Scientist: How does a small helical binder grip a surface where greasy side chains lie among charged ones, so that covering the first risks burying the second without partners? The target is a Lachnospiraceae thiamine diphosphokinase.

Target sequence: MQVVIIGGGSVDTETAIRVIRREKAYIIAADRGLDYCRLLHIRPDLAVGDFDSVSAGTKELLDEFARSGIRIIELNPIKDDTDLEAALDIAMRINCDTINILGATGSRVDHILGNLTLLKKAKRNGKNAVIYDRTNRIRMISGGEKFTLAKKDQYGKYISLFPLFGECQGVSATGVFYPLDGKDIGGEDGYFTLTISNEITEDKAAFFVEKGDLLVIESRD

Starting minibinder, 66 residues: MTKEDLKNPEKRIELLEEIIENIKTVGKIYKVLAEEGDTDGIDYRTKILEKEMKKFKRKLEEVKNQ

In silico complex, binder last:
Amino acid sequence: MQVVIIGGGSVDTETAIRVIRREKAYIIAADRGLDYCRLLHIRPDLAVGDFDSVSAGTKELLDEFARSGIRIIELNPIKDDTDLEAALDIAMRINCDTINILGATGSRVDHILGNLTLLKKAKRNGKNAVIYDRTNRIRMISGGEKFTLAKKDQYGKYISLFPLFGECQGVSATGVFYPLDGKDIGGEDGYFTLTISNEITEDKAAFFVEKGDLLVIESRD
Amino acid sequence: MTKEDLKNPEKRIELLEEIIENIKTVGKIYKVLAEEGDTDGIDYRTKILEKEMKKFKRKLEEVKNQ
């Protein structure tokens, strides 16, 4: 079973349908993510947010959802976490293989950066979260973790390693055009630019970090 | 949607435009599901659409009976 969080950023229709492929997905709509549920003809299991920015048609749907027994959690915008963070906190309490997040990108850069921190929060709570948009699949690996990816399963042509949360030590990448063997990145003398826009060249690639939190970003044009 | 909305030509145009966009979105949904061979997804989405169409028909009948 997967949990899918649908936020209020940009949600590409085809991407959302491919991510939400199972009838047994537990779906959490965060704020304007409820508009996407309406558009995609998806019934969420839970909606969370203050709902001040949803469309009028979606507000009518909220009333129907509440009457039909769908859980609605209203947030106080002054005192509560962001809608996506609240949705992630709920998702982390669900027994699931993966937490998939849609609608976390496509707007202000400060919001995107803030939403990337949710991957770190999930990892610290023993959960694997993945952010999707039309051209990106974003995950995080932590110290001692090895991640493998078959080329046939790649999300896009490019794969990049980003030390967004501070220095990453002992980074290795195999099966790619620009291999790395125990390199430190994101420090004063790190190899930042060599880890951007790599490509998988073998049947599978493997990535490892000894210390730190490393974003693994698959992308396409 | 209210009875007063249907008397306003601008509101009628807005409603028609929304229907057109929904039809386009539904087409995209089924195209992707067919490409993926996702017959369970097709069945699930069809059940949802049938429920939505029943609700729309009831709203239309309410307007006709005014």
């Amino acid at each position: 079973m997967q949990v899918v969080i649908i936020g209020g950023g940009s949600v590409d229709t085809e991407t959302a349908i491919r991510v939400i492929r199972r009838e047994k997905a537990y779906i959490i709509a965060a704020d304007r993510g409820l508009d996407y549920c309406r558009l995609l003809h998806i019934r969420p299991d839970l909606a969370v947010g203050d709902f001040d920015s949803v469309s009028a048609g979606t507000k009518e749907l909220l009333d129907e959802f509440a009457r039909s027994g769908i859980r609605i959690i209203e947030l106080n915008p002054i005192k509560d976490d962001t809608d996506l963070e609240a949705a992630l906190d709920i998702a982390m309490r669900i027994n699931c293989d993966t937490i998939n997040i849609l609608g976390a990108t496509g707007s202000r850069v400060d919001h995107i950066l803030g939403n990337l921190t949710l991957l770190k929060k999930a990892k610290r709570n023993g959960k694997n979260a993945v952010i999707y948009d039309r051209t990106n699949r974003i995950r995080m690996i932590s110290g001692g973790e090895k991640f493998t990816l078959a080329k046939k399963d790649q999300y896009g042509k490019y794969i990049s390693l980003f030390p967004l949360f501070g220095e990453c030590q002992g980074v290795s990448a195999t099966g790619v055009f620009y291999p790395l063997d125990g390199k430190d990145i994101g420090g004063e003398d790190g190899y930042f630019t060599l880890t951007i826009s790599n490509e998988i060249t073998e049947d599978k690639a493997a990535f490892f970090v000894e210390k730190g939190d490393l974003l693994v970003i698959e992308s396409r044009d | 949607m209210t009875k007063e909305d249907l008397k306003n030509p601008e509101k009628r145009i807005e409603l028609l435009e929304e229907i057109i966009e929904n039809i386009k979105t539904v087409g995209k949904i089924y195209k992707v599901l067919a490409e993926e061979g996702d017959t369970d997804g097709i069945d699930y989405r069809t059940k949802i659409l049938e429920k939505e169409m029943k609700k729309f028909k009831r709203k239309l009948e309410e307007v006709k009976n005014q």

Colleague: Every structure and change in binding here is a computational prediction, not an observation. The starting binder has no reliably modelled position on the target, so its contacts are unknown.

Scientist: What does Leu33Met do, in the binder's second helix?

Colleague: It is predicted to destabilize the complex. The placement remains uncertain, so contacts offer no explanation.

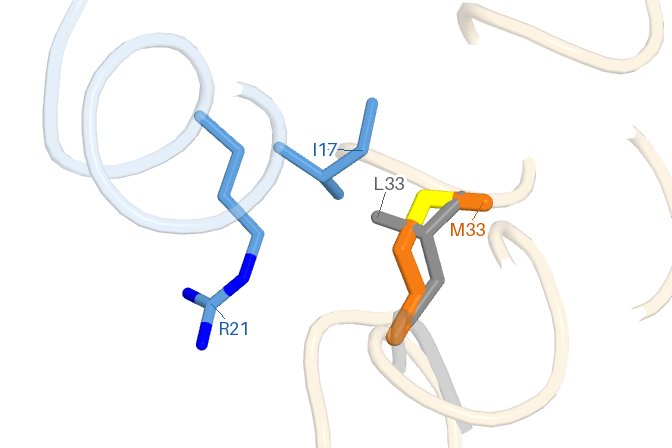
Leu33Met is shown with target Ile17 and Arg21, with the old side chain gray, the new one orange and target residues blue. Throughout, dashed lines are the polar contacts of just the one model drawn; a bond that most other predictions lack is treated as absent in the text.

Scientist: And Glu36Asn+Asp40Ala+Ile48Leu, across the second and third helices?

Colleague: Predicted affinity is lower. Two negative charges disappear, but without a dependable docking position their role is unclear.

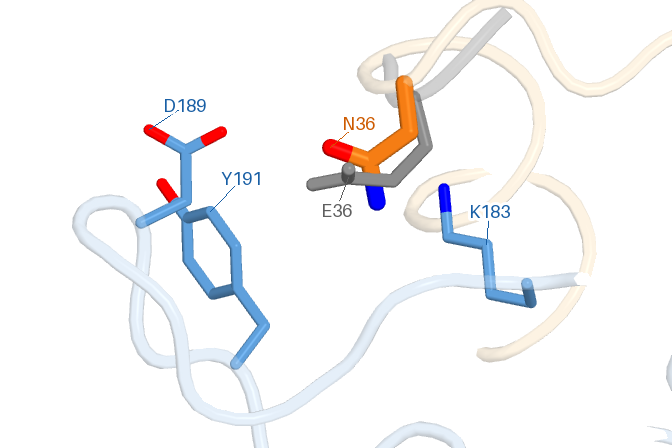
Glu36Asn is shown with target Lys183, Asp189 and Tyr191.

Scientist: What about Thr25Ile+Asp38Tyr+Arg45Gln+Leu49Ala, spanning both helices and their connecting loop?

Colleague: That underperforms in silico, again with no trustworthy interface to interpret. The starting design remains the template, our best so far.

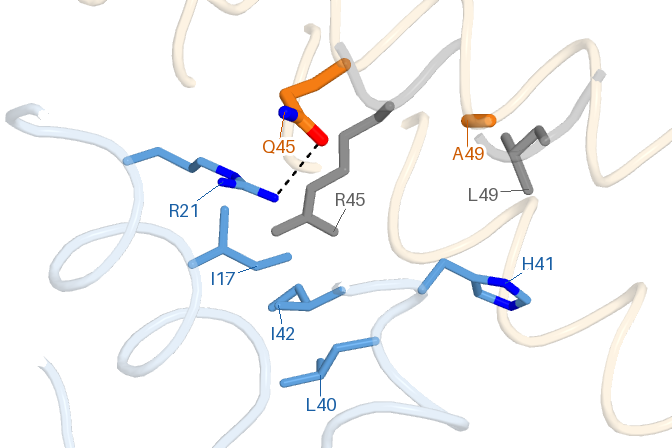
Arg45Gln and Leu49Ala are shown with target Ile17, Arg21, Leu40, His41 and Ile42.

Scientist: Next is Arg45Tyr alone, in the third helix.

Colleague: A large predicted gain makes this the template. The binder now docks convincingly, with Tyr45 hydrogen bonding to the backbone of target Leu40 and resting against target His41. A rigid ring with a hydroxyl probably suits this spot better than a flexible cation, offering both a packing surface and a directed bond.

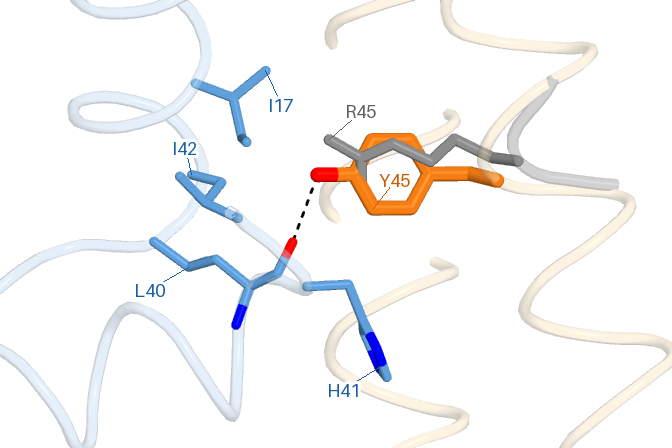
Arg45Tyr is shown with target Ile17, Leu40, His41 and Ile42.

Scientist: Then Glu18Gly+Val26Arg+Ile29Leu+Gly41Phe? Binder Glu18 pairs with target Arg38, and Ile29 nestles against target Thr13, Ile17 and Leu40. Val26 grazes target His41, and Gly41 grazes target Arg21.

Colleague: It is expected to be a much weaker binder, and the docking becomes uncertain. Losing a salt bridge, reshaping a hydrophobic contact or adding bulk could each contribute.

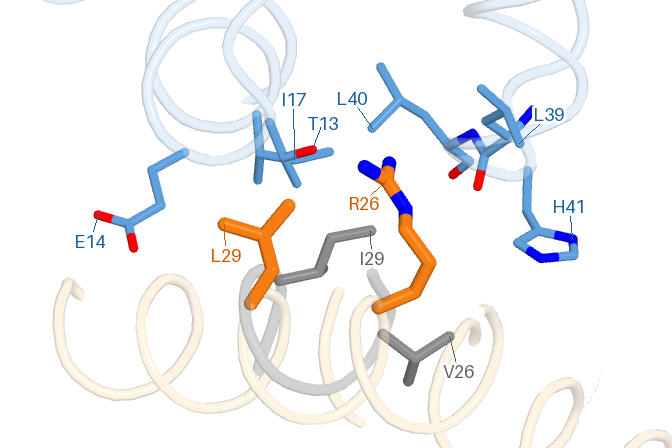
Ile29Leu and Val26Arg are shown with target Thr13, Glu14, Ile17, Leu39, Leu40 and His41.

Scientist: What does Ile29Ser do by itself to that contact with target Thr13, Ile17 and Leu40?

Colleague: Predicted affinity falls. Ser29 only brushes target Thr13 and Ile17 and no longer reaches Leu40. Binder Thr25 picks up target Leu40, and Lys31 meets target Glu14, but that apparently cannot compensate. Serine is probably too small and polar to cover this greasy patch.

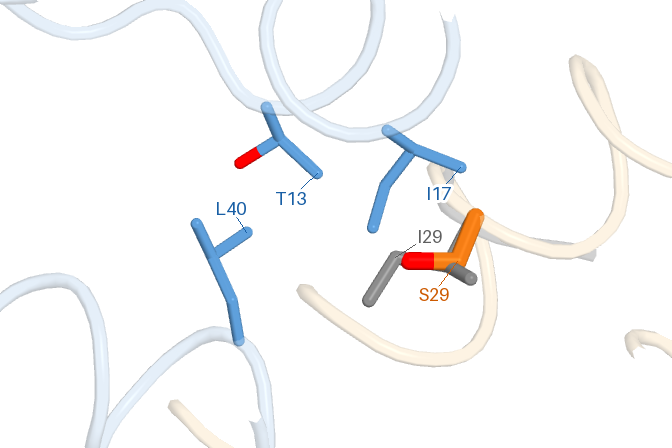
Ile29Ser is shown with target Thr13, Ile17 and Leu40.

Scientist: Consider Asn22Tyr+Ile29Gln+Leu33Tyr+Tyr44Asn. Besides Ile29 on that patch, Asn22 hydrogen bonds to target His41, Tyr44 bonds to its backbone, and Leu33 skims target Ile17 and Arg21.

Colleague: The predicted loss is large, and no reliable arrangement survives. Polar glutamine may suit the patch poorly, but the hydrogen-bonding residues change too, so the cause cannot be isolated.

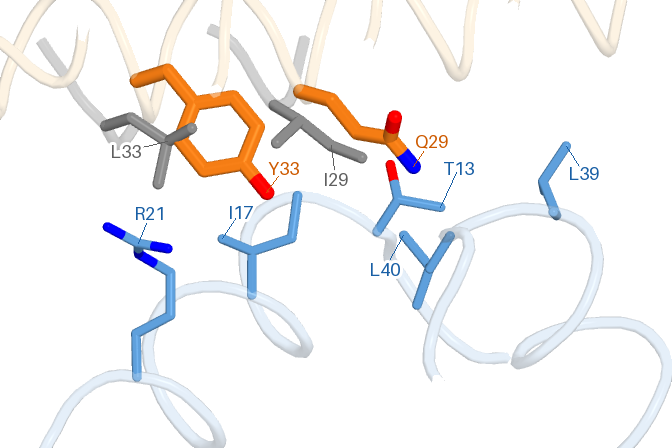
Ile29Gln and Leu33Tyr are shown with target Thr13, Ile17, Arg21, Leu39 and Leu40.

Scientist: And Glu35Arg+Glu36Ser+Asp38Glu+Tyr45Glu? Both glutamates form salt bridges with target Arg18, loop residue Asp38 pairs with target Arg21, and Tyr45 engages target Leu40 and His41.

Colleague: This is predicted to destabilize the complex severely, leaving its geometry unresolved. Plausibly, target Arg18 faces a like charge in place of its acidic partners, while the tyrosine anchor also goes.

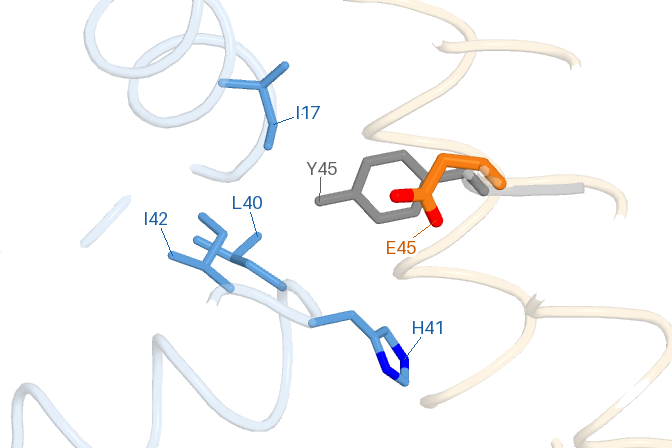
Tyr45Glu is shown with target Ile17, Leu40, His41 and Ile42.

Scientist: How about Glu18Asp+Thr25Ala+Asp38Tyr+Tyr44Lys? Binder Glu18 and Asp38 pair with target Arg38 and Arg21, Thr25 lies against target Leu39, and Tyr44 bonds to the target His41 backbone.

Colleague: Predicted affinity is far lower, with no dependable placement. Aspartate keeps the charge but shortens the reach, alanine offers less surface, and the other replacements remove an acid and a phenol. Any of these might matter.

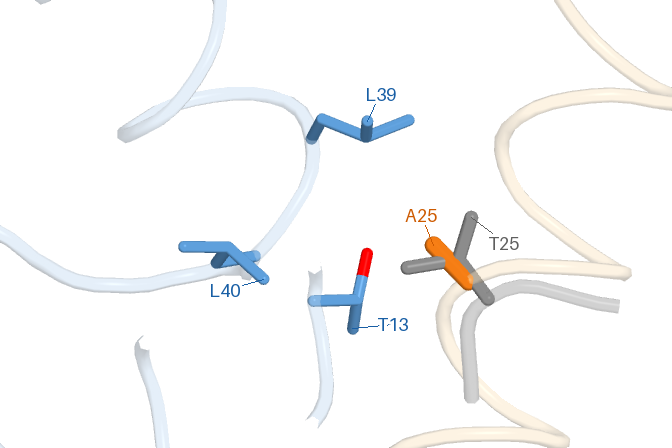
Thr25Ala is shown with target Thr13, Leu39 and Leu40.

Scientist: What of Lys28Arg, where the lysine leans on target Thr13?

Colleague: Predicted binding is essentially unchanged. Arg28 lightly touches target Thr13 and Glu14, suggesting that either long cation is tolerated. The template still carries only Arg45Tyr.

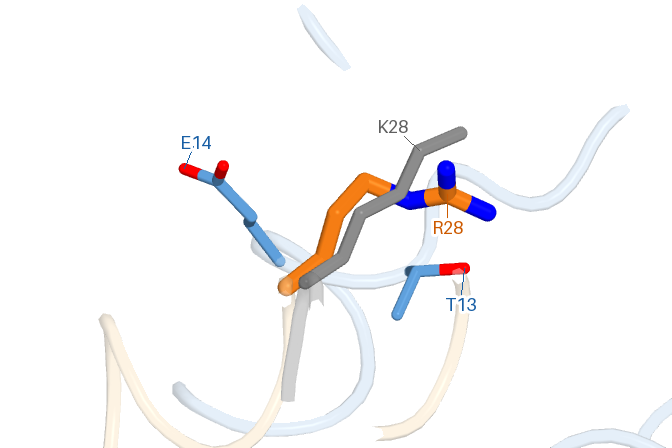
Lys28Arg is shown with target Thr13 and Glu14.

Scientist: Now take Glu21Leu+Val26Leu+Glu52Gln. Binder Glu21 has no lasting partner, while Val26 and Glu52 just graze target His41.

Colleague: Together they are predicted to stabilize the complex, and all enter the template. Leu21 settles against target Leu39, Gln52 sits more closely on target His41, and Leu26 still only grazes it. Extra hydrophobic contact and a neutral amide beside the histidine may both help, though their shares are unknown.

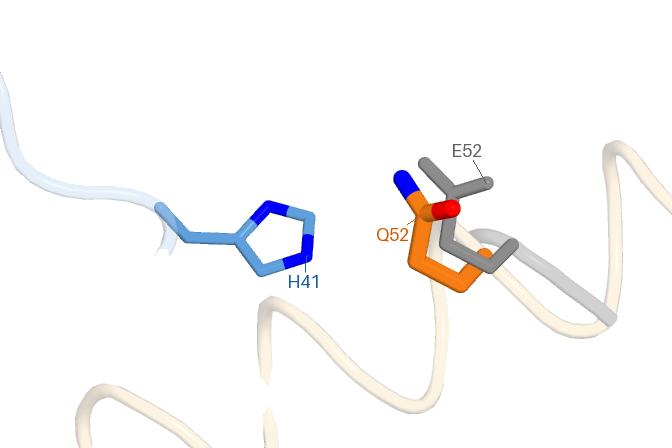
Glu52Gln is shown with target His41.

Scientist: And Ile48Val+Glu50Lys+Phe56Trp in the third helix? Only Ile48 steadily touches the target, at His41.

Colleague: It performs about equally in silico, so the template stays. The smaller Val48 still reaches target His41, and the other two remain out of contact, which may explain the indifference.

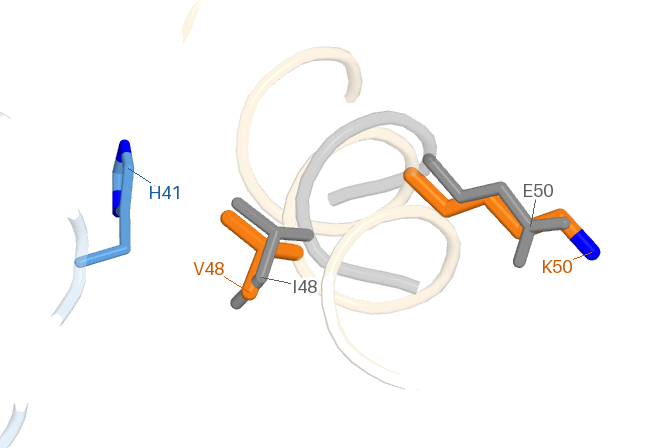
Ile48Val and Glu50Lys are shown with target His41.

Scientist: What happens with Glu18Arg+Ile29Thr+Gly41Ala+Tyr45Phe? The old residues respectively pair with target Arg38, cover the greasy patch, brush target Arg21 and bond to the target Leu40 backbone.

Colleague: A far weaker binder is expected, with no credible docking. Charge reversal could repel target Arg38, threonine is less hydrophobic, and phenylalanine lacks the hydroxyl. This step cannot show what the hydroxyl alone is worth.

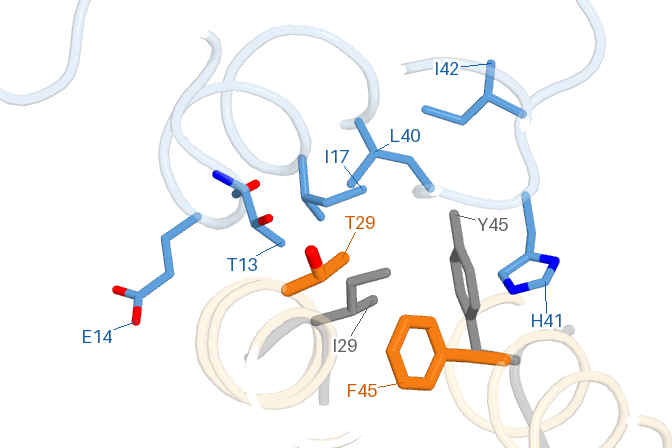
Ile29Thr and Tyr45Phe are shown with target Thr13, Glu14, Ile17, Leu40, His41 and Ile42.

Scientist: Then Lys24Asp+Ile48Val+Leu60Ile+Asn65Glu? Ile48 rests on target His41, and the others have no steady partner.

Colleague: This outperforms the template in silico and replaces it. Val48 keeps its contact, the other three still have none, and binder Lys31 now lies against target Glu14. Added negative charge might suit this arginine-rich site, but the contacts do not clearly explain the gain.

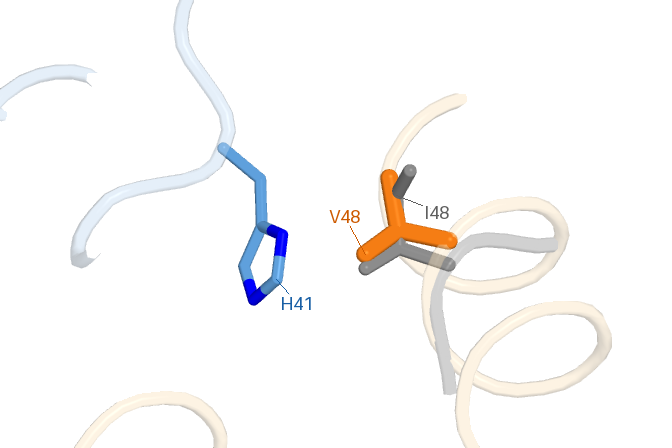
Ile48Val is shown with target His41.

Scientist: And Leu21Tyr+Lys28His+Val32Tyr+Glu35Trp? Leu21 touches target Leu39, Lys28 touches target Thr13, Val32 sits against target Glu14, Ile17 and Arg18, and Glu35 pairs with that arginine.

Colleague: It brings a large predicted loss. Both tyrosines keep their predecessors' partners, but His28 and Trp35 hold none. Binder Thr25, Ile29 and Lys31 also lose target Leu39, Leu40 and Glu14, respectively. Bulky rings may prop the helix away, compounding the missing salt bridge.

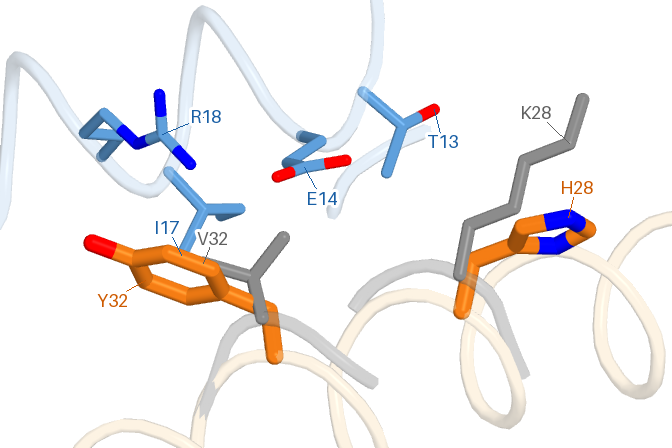
Val32Tyr and Lys28His are shown with target Thr13, Glu14, Ile17 and Arg18.

Scientist: Which design comes out best overall?

Colleague: The one carrying Glu21Leu+Lys24Asp+Val26Leu+Arg45Tyr+Ile48Val+Glu52Gln+Leu60Ile+Asn65Glu. Its modelled interface is well defined, and its predicted affinity is far higher than at the start.

Final sequence: MTKEDLKNPEKRIELLEEIILNIDTLGKIYKVLAEEGDTDGIDYYTKVLEKQMKKFKRKIEEVKEQ

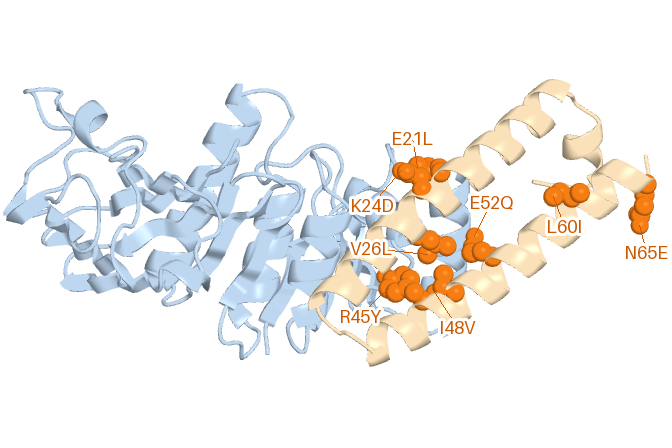
The whole final complex is shown with the target pale blue, the binder pale orange and side chains that differ from the start as orange spheres.

Scientist: So what does this target want from a binder?

Colleague: The predictions favor tyrosine at binder position 45, bonding to the target Leu40 backbone, and a hydrophobic side chain, isoleucine here, at 29, covering target Thr13, Ile17 and Leu40. Single replacements support both.

The rest is inferred from contacts and grouped replacements. Modestly sized binder side chains extend the packing: Leu21 and Thr25 on target Leu39, and Val32 on target Ile17. Target His41 takes hydrogen bonds from binder Asn22 and Tyr44, with Val48 and Gln52 alongside. Around these, binder Glu35 and Glu36 pair with target Arg18, Asp38 with target Arg21, and Lys31 with target Glu14. Binder position 28 accepts lysine or arginine.

The predictions argue against polar residues at binder position 29, stripping or reversing the acids that face target arginines, and crowding the second helix with large rings.